# Side-chain swaps in a nanobody against ribosomal protein uL18

A phenylalanine on a β-strand marks this site on large ribosomal subunit protein uL18 from Lactobacillus delbrueckii subsp. bulgaricus, with a tyrosine and polar loops nearby. All structures and changes in binding described here come from computation, not experiment.

Target: MISKPDKNKLRLKRHRRVRGKISGTAERPRLSVFRSNTNIYAQLIDDVAGVTLASASTLDKSVSKDATKVEQAQAVGKAIAEAGKAKGITEVVFDRGGYIYHGRVKALADAARENGLEF

Starting nanobody: QVQLQESGGGLVQAGGSLRLSCAASGSFSSLLGDGWYRQAPGKEREFVATIDDEGSLDYADSVKGRFTISRDNAKNTVYLQMNSLKPEDTAVYYCAVLAISPYNPSLYTAYWGQGTQVTVSS

Structure prediction before any mutation:
Amino acid sequence: MISKPDKNKLRLKRHRRVRGKISGTAERPRLSVFRSNTNIYAQLIDDVAGVTLASASTLDKSVSKDATKVEQAQAVGKAIAEAGKAKGITEVVFDRGGYIYHGRVKALADAARENGLEF
Amino acid sequence: QVQLQESGGGLVQAGGSLRLSCAASGSFSSLLGDGWYRQAPGKEREFVATIDDEGSLDYADSVKGRFTISRDNAKNTVYLQMNSLKPEDTAVYYCAVLAISPYNPSLYTAYWGQGTQVTVSS
Repeated sequence: MISKPDKNKLRLKRHRRVRGKISGTAERPRLSVFRSNTNIYAQLIDDVAGVTLASASTLDKSVSKDATKVEQAQAVGKAIAEAGKAKGITEVVFDRGGYIYHGRVKALADAARENGLEF
Repeated sequence: QVQLQESGGGLVQAGGSLRLSCAASGSFSSLLGDGWYRQAPGKEREFVATIDDEGSLDYADSVKGRFTISRDNAKNTVYLQMNSLKPEDTAVYYCAVLAISPYNPSLYTAYWGQGTQVTVSS
């Protein structure tokens, strides 16, 4: 359970089962990524409390649609790092979400690190 | 809270077809995107296909031309039509959605299904 140990077991655990699952906490949230052809989305998730602490994406007004897709992903990485830092978050667990670590996913992750998230 | 109900998995011979479904229910104002991912034994989870609320699609190279993602917005259901299946497609298939908070439109969360097994025999 979320609460107490398991399902997520799910995810979390080791337990299961859960050992292959990446899980975030309030102190060390999960940086989660979702990608479509034209957009990329990032969240900082506290899996213990079941809440999203911050979100950023190419839908944000501050991300220029005239930039390349890689540059837009960099802007999202900067934005999610800034939102995390505003909440006192520096350490995260990166969850590539099943994407290969290159291209836009790598650009987002690299920009998040350059702007202060540790992972 | 968002619950995802996957269905449509099973055992199929190489060259065959399956259609996976994933229905989202619970507390959300809308879905920004839906996706399918898979994990074979001993491997990391891999992206298969996504569709966002603007209709933009993305596919892993290994499935292009064989798999088609689609969505029924009225039912909050995403589908994966899998044709020309190969033994390498054997995996647990997970759906995921990005759901916008019913209380804060600036926040959205990825939710994952429990997975449905697909086994392709040679």

Numbering runs sequentially along each chain, and residues belong to the nanobody unless marked as the target's. Initially, CDR3 meets the strands around target F34 and Y41, CDR2 follows target residues 35–39, and the framework meets target residues 96–99. Each mutant is built on and compared with the baseline, the best design so far, and leaves it unchanged unless stated.

## G33R, L98V, Y108S

Together, G33R, L98V and Y108S are predicted to be strongly deleterious. In the baseline, G33 of CDR1 grazes target F34. In CDR3, L98 packs against target F34 and Y41, while Y108 lies against target Y41, Q43 and S55 and hydrogen-bonds to target residues 55–57. The mutant has no reliable pose, perhaps because both CDR3 side chains shrink.

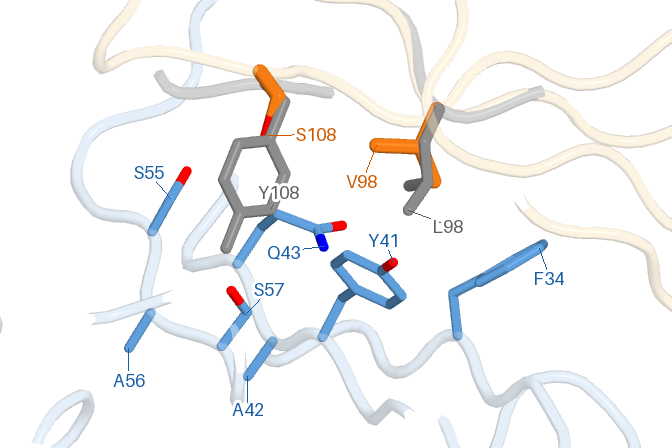
Y108S and L98V near target F34, Y41 and S55, with old side chains gray, new ones orange and target residues blue. Dashes in these pictures mark polar contacts in a single prediction; the discussion ignores those that don't recur across predictions.

## L57I, D58L, L107I

The swaps L57I, D58L and L107I are predicted to be beneficial, and all enter the baseline. In CDR2, D58 gives up salt bridges to target R35 and R104, and leucine packs along target R35, S36 and N37. Burying a carboxylate costs hydration, which may favor leucine. I107 in CDR3 adds target T52 to its contact with target A54, while position 57 still only brushes target N37.

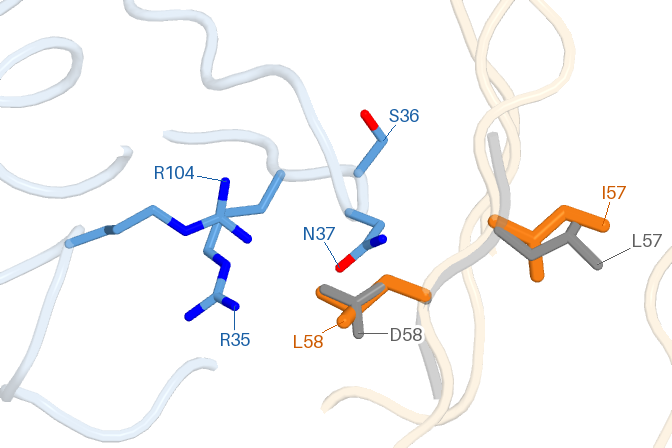
D58L and L57I beside target R35, S36, N37 and R104.

## L31N, E54K, I107L

A deleterious effect is predicted for L31N, E54K and I107L. Lysine loses the hydrogen bond from E54 in CDR2 to target N39, and position 31 in CDR1 has no stable contact either way. L107 additionally reaches target L53, but L32 leaves target Y41 and Y108 loses bonds to the backbone of target A56 and S57.

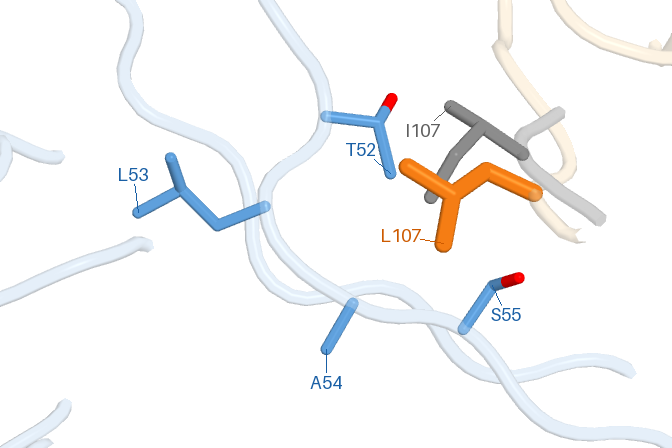
I107L beside target T52, L53, A54 and S55.

## I51L, S56G, L58I

Combining I51L, S56G and L58I, all in CDR2, is predicted to be strongly deleterious. No dependable pose emerges. Glycine lacks the hydroxyl with which S56 bonds to target T38, and branched isoleucine may fit target residues 35–37 less well than leucine. I51 only skims target F34.

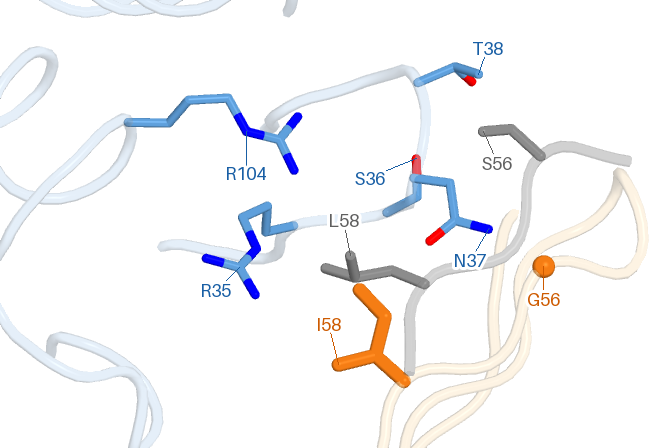
L58I and S56G beside target R35, S36, N37 and T38.

## L32T, I57R, Y108F

With L32T, I57R and Y108F, the predicted effect is deleterious. T32 in CDR1 still touches target Y41, and R57 finds no steady partner. F108 keeps its packing on target Y41 but, lacking a hydroxyl, makes no bond to target S57. The pose shifts, and in CDR2 T50 and D52 lose their bonds to target R35 and S36, respectively.

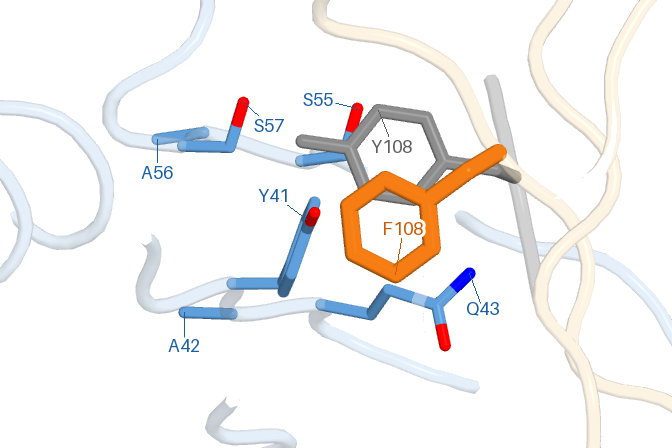
Y108F among target Y41, Q43, S55 and S57.

## E54R, I57S, L98W

E54R, I57S and L98W are jointly predicted to be highly deleterious. Tryptophan keeps leucine's contact with target F34 but loses target Y41, and the nanobody moves, suggesting that the ring is too bulky. R54 trades the bond to target N39 for packing on target L59, while S57 remains peripheral.

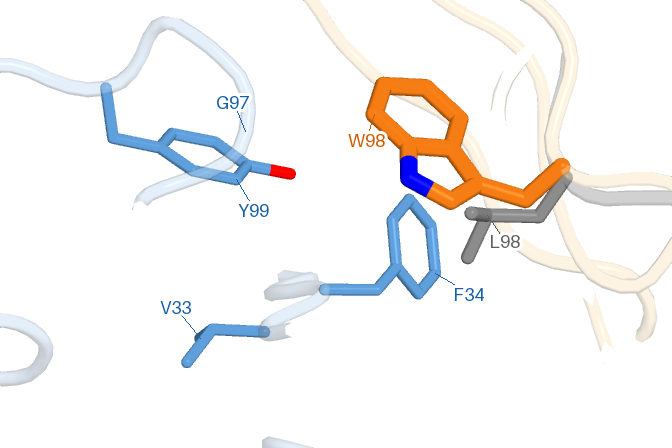
L98W near target V33, F34, G97 and Y99.

## F28I, G33V, Y103E

The set F28I, G33V and Y103E is predicted to be beneficial and carries forward. Valine adds a small nonpolar side chain against target Y41, and Y37 and A96 now pack on target F34, although E54 loses its bond to target N39. Positions 28 (CDR1) and 103 (CDR3) make no lasting contact, so V33 is the likeliest contributor, though it is not tested alone.

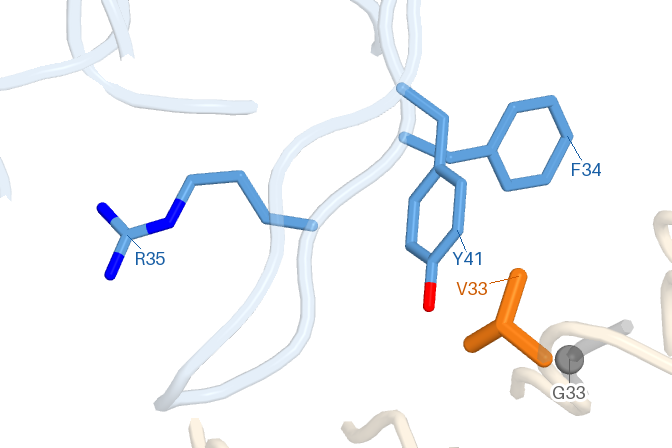
G33V beside target F34, R35 and Y41.

## L58D, I107V, A110M

Introducing L58D, I107V and A110M is predicted to be strongly deleterious. Aspartate abandons leucine's packing on target R35 and S36 and bonds to target T38 in a shifted pose. V107 and M110 in CDR3 keep their predecessors' partners, but framework Y37 loses target F34 and its bond to target Y99.

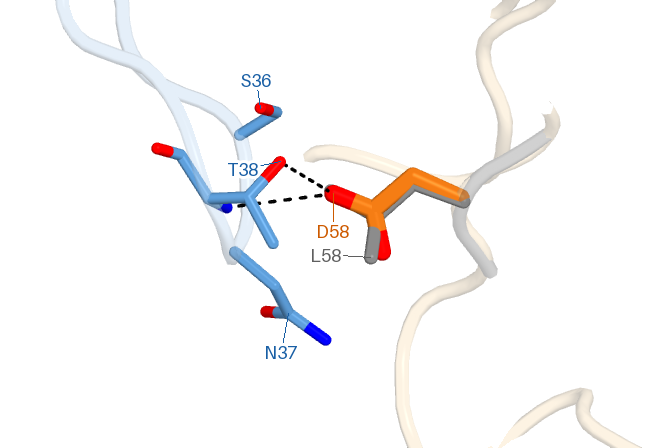
L58D beside target S36, N37 and T38.

## I57Q, L98E, I107V

For I57Q, L98E and I107V, the prediction is severely deleterious. The complex cannot be placed with confidence. Positions 57 and 107 change modestly, whereas glutamate puts a charge where L98 meets target F34, Y41 and Q43, probably a poor match for the two rings.

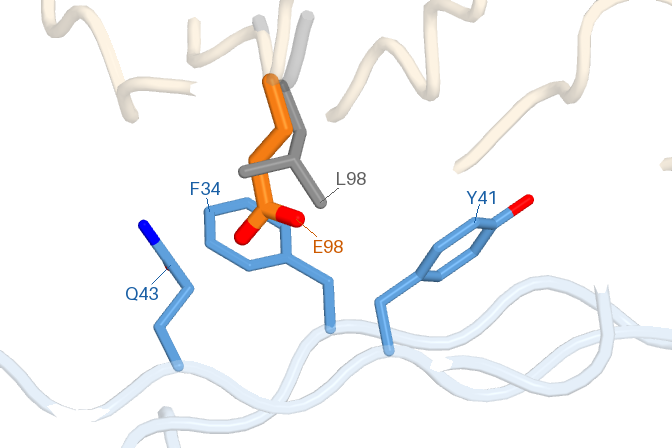
L98E near target F34, Y41 and Q43.

## E54K, I100V, I107L

E54K, I100V and I107L are predicted to be beneficial, giving a new baseline. Neither K54 nor V100 in CDR3 holds a steady contact, L107 keeps target T52 and A54, and Y108 gains packing on target Q43. These small differences do not explain the gain. E54K and I107L also appear in an earlier deleterious mutant, so context seems to matter; here E54 has no bond left to lose.

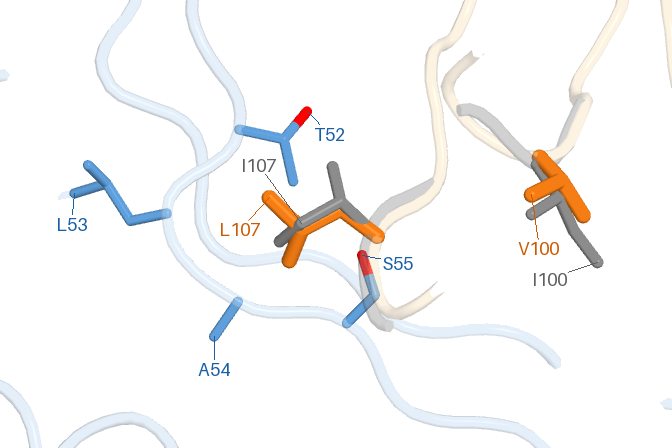
I107L and I100V, with target T52, L53, A54 and S55.

## I57T, L58D, Y108L

The mutant with I57T, L58D and Y108L is predicted to be strongly deleterious. L108 retains target Y41 and S55 but loses tyrosine's packing on target Q43, A56 and S57, suggesting that it covers too little surface. D58 touches only target N37, T57 stays marginal, and D52 releases target S36.

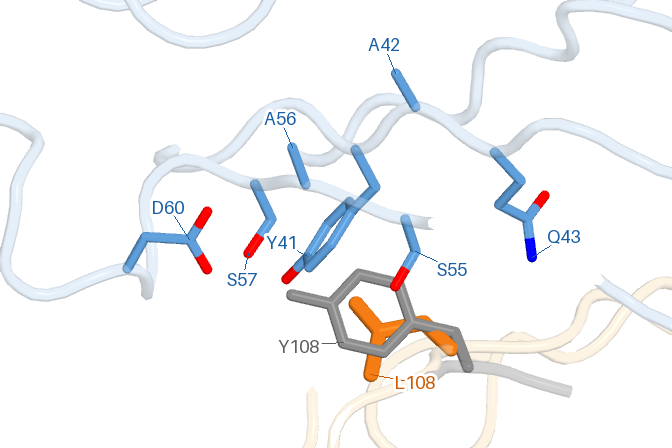
Y108L among target Y41, Q43, S55 and S57.

## T50N, S56G, L98R

A large deleterious effect is predicted for T50N, S56G and L98R. N50 preserves threonine's bond to the backbone of target R35, but G56 loses both bonds to target T38. R98 keeps target F34 and loses target Y41, again suggesting that charge suits this spot poorly.

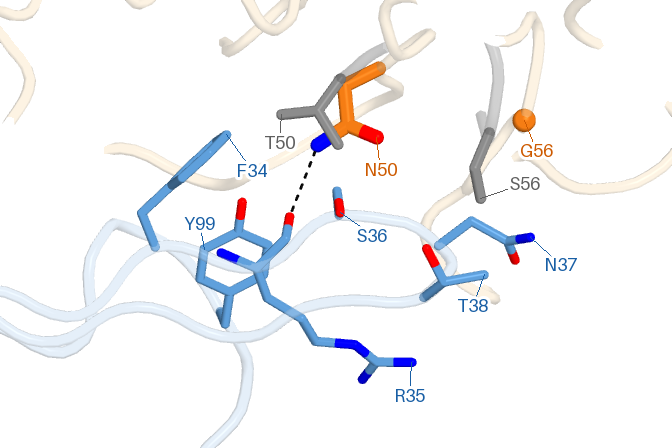
T50N and S56G beside target R35, S36, N37 and T38.

## L31N, I57L, L58D

L31N, I57L and L58D together are predicted to be highly deleterious. Neither N31 nor L57 makes a stable contact. D58 exchanges packing on target residues 35–37 for a bond to target T38, and T50, D52 and S56 each lose a hydrogen bond, so leucine may help seat the whole of CDR2.

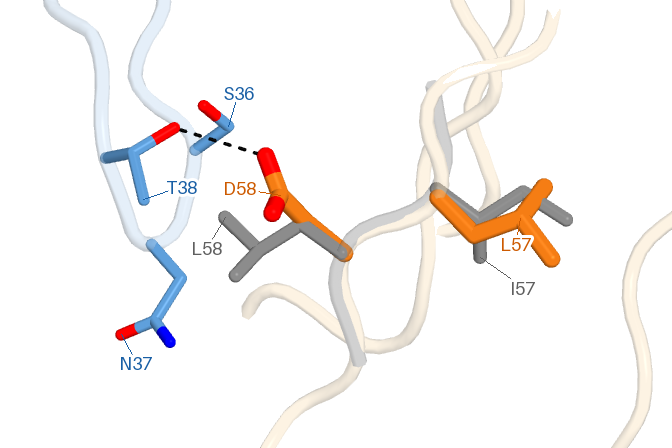
L58D and I57L near target S36, N37 and T38.

## V33G, I57L, L58D

Reverting three positions with V33G, I57L and L58D is predicted to be strongly deleterious. Glycine forfeits valine's packing on target F34 and Y41, and Y37 and A110 also leave target F34. L57 stays at the margin. D58 regains its salt bridge to target R35, apparently too little compensation.

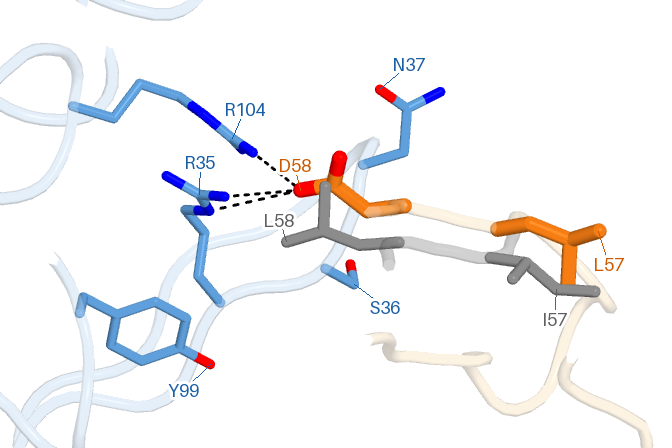
L58D and I57L near target R35, S36, N37 and R104.

## K54D, L58D, Y108F

The prediction for K54D, L58D and Y108F is strongly deleterious. F108 keeps tyrosine's packing and backbone bonds, losing only the bond to target S57. D54 just reaches target T38. D58 pairs with target R35, but T50 and S56 lose bonds to the target backbone, so the cost may lie largely in CDR2.

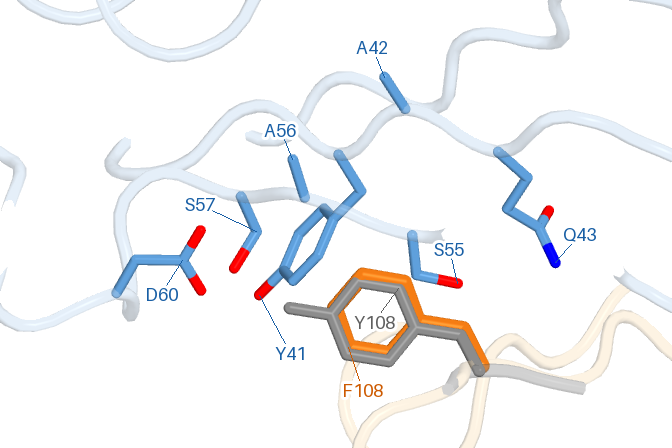
Y108F among target Y41, Q43, S55 and S57.

## D52S, L98F, Y108N

Swapping in D52S, L98F and Y108N is predicted to be severely deleterious. No pose is trustworthy. The swaps remove the carboxylate that bonds to target S36, enlarge the residue against target F34 and Y41, and strip away the ring at 108; any of these could be responsible.

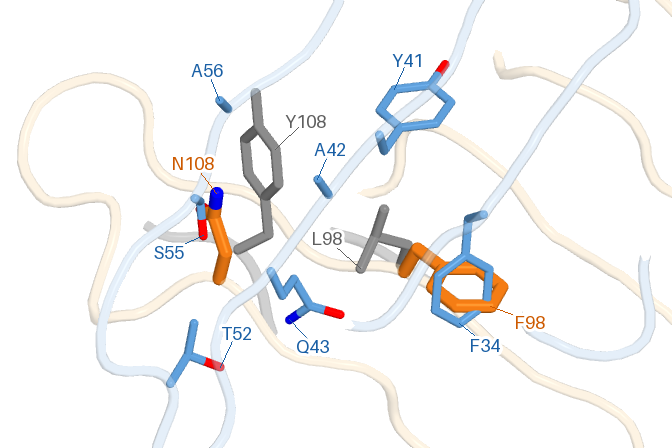
Y108N and L98F near target F34, Y41, Q43 and S55.

## D52M, L98T, T109N

D52M, L98T and T109N are predicted to have a strongly deleterious effect. The pose is again unresolved. Methionine is a poor substitute for aspartate's hydrogen bond to target S36, and threonine offers the target's rings less nonpolar surface than leucine. T109 in CDR3 only grazes target Q43 beforehand.

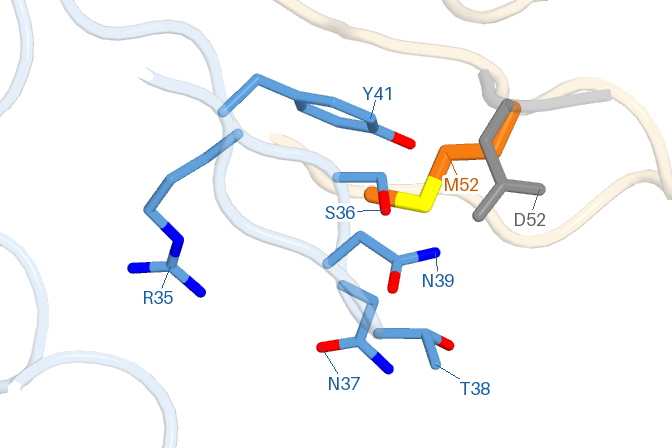
D52M near target S36, N37, T38 and N39.

## S56G, L98S, T109Q

In combination, S56G, L98S and T109Q are predicted to be highly deleterious. With no credible pose, the cause is uncertain. Position 109 is marginal in the baseline, so the likelier losses are the S56 hydroxyl at target T38 and leucine's cover of target F34 and Y41.

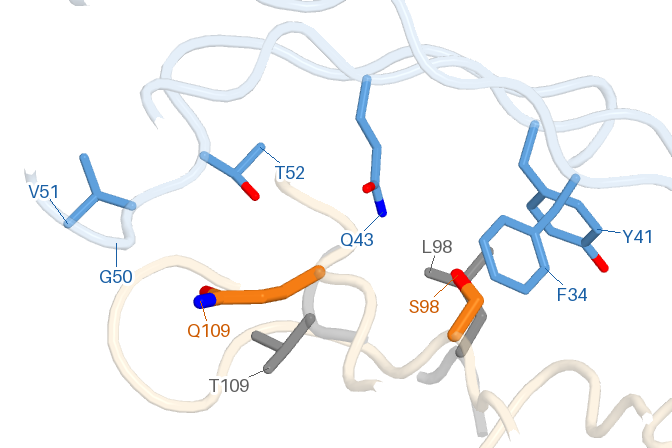
L98S and T109Q near target F34, Y41, Q43 and T52.

## What the predictions favor

The best design carries F28I, G33V, E54K, L57I, D58L, I100V and Y103E, with position 107 back at leucine. It is predicted to improve greatly on the start, with a confidently modelled interface.

Final nanobody: QVQLQESGGGLVQAGGSLRLSCAASGSISSLLVDGWYRQAPGKEREFVATIDDKGSILYADSVKGRFTISRDNAKNTVYLQMNSLKPEDTAVYYCAVLAVSPENPSLYTAYWGQGTQVTVSS

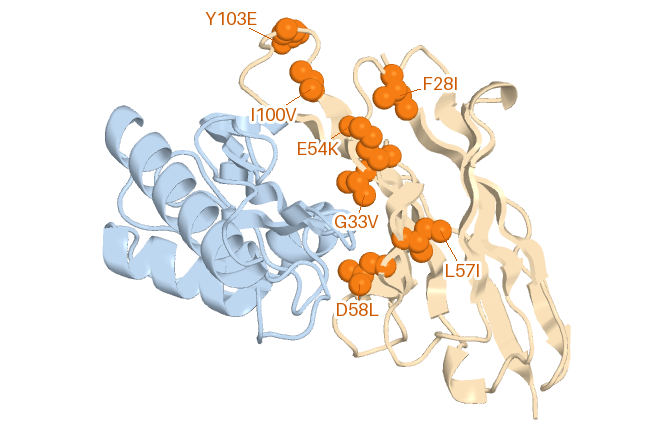
The final complex, with the target pale blue, the nanobody pale orange and side chains that differ from the start as orange spheres.

Because swaps come in groups, single-position preferences are inferences. The predictions favor nonpolar cover of target F34 and Y41: V33 and L98 touch both, supported by L32, Y37, A96, A110 and W112. Every mutant that replaces L98, whether with a smaller, aromatic or charged residue, fares much worse. Along the neighboring strands, they favor tyrosine at 108, which combines broad packing, backbone pairing and a bond to target S57, beside leucine or isoleucine at 107.

At target residues 35–38, the predictions favor leucine at 58, flanked by short hydrogen-bonding side chains at T50, D52 and S56. Aspartate at 58 is best avoided despite the nearby arginines, as is glycine at 56. In the framework, never varied here, E44 and R45 form salt bridges with target R96 and D95, while F47 and Y37 hold target G98 and Y99.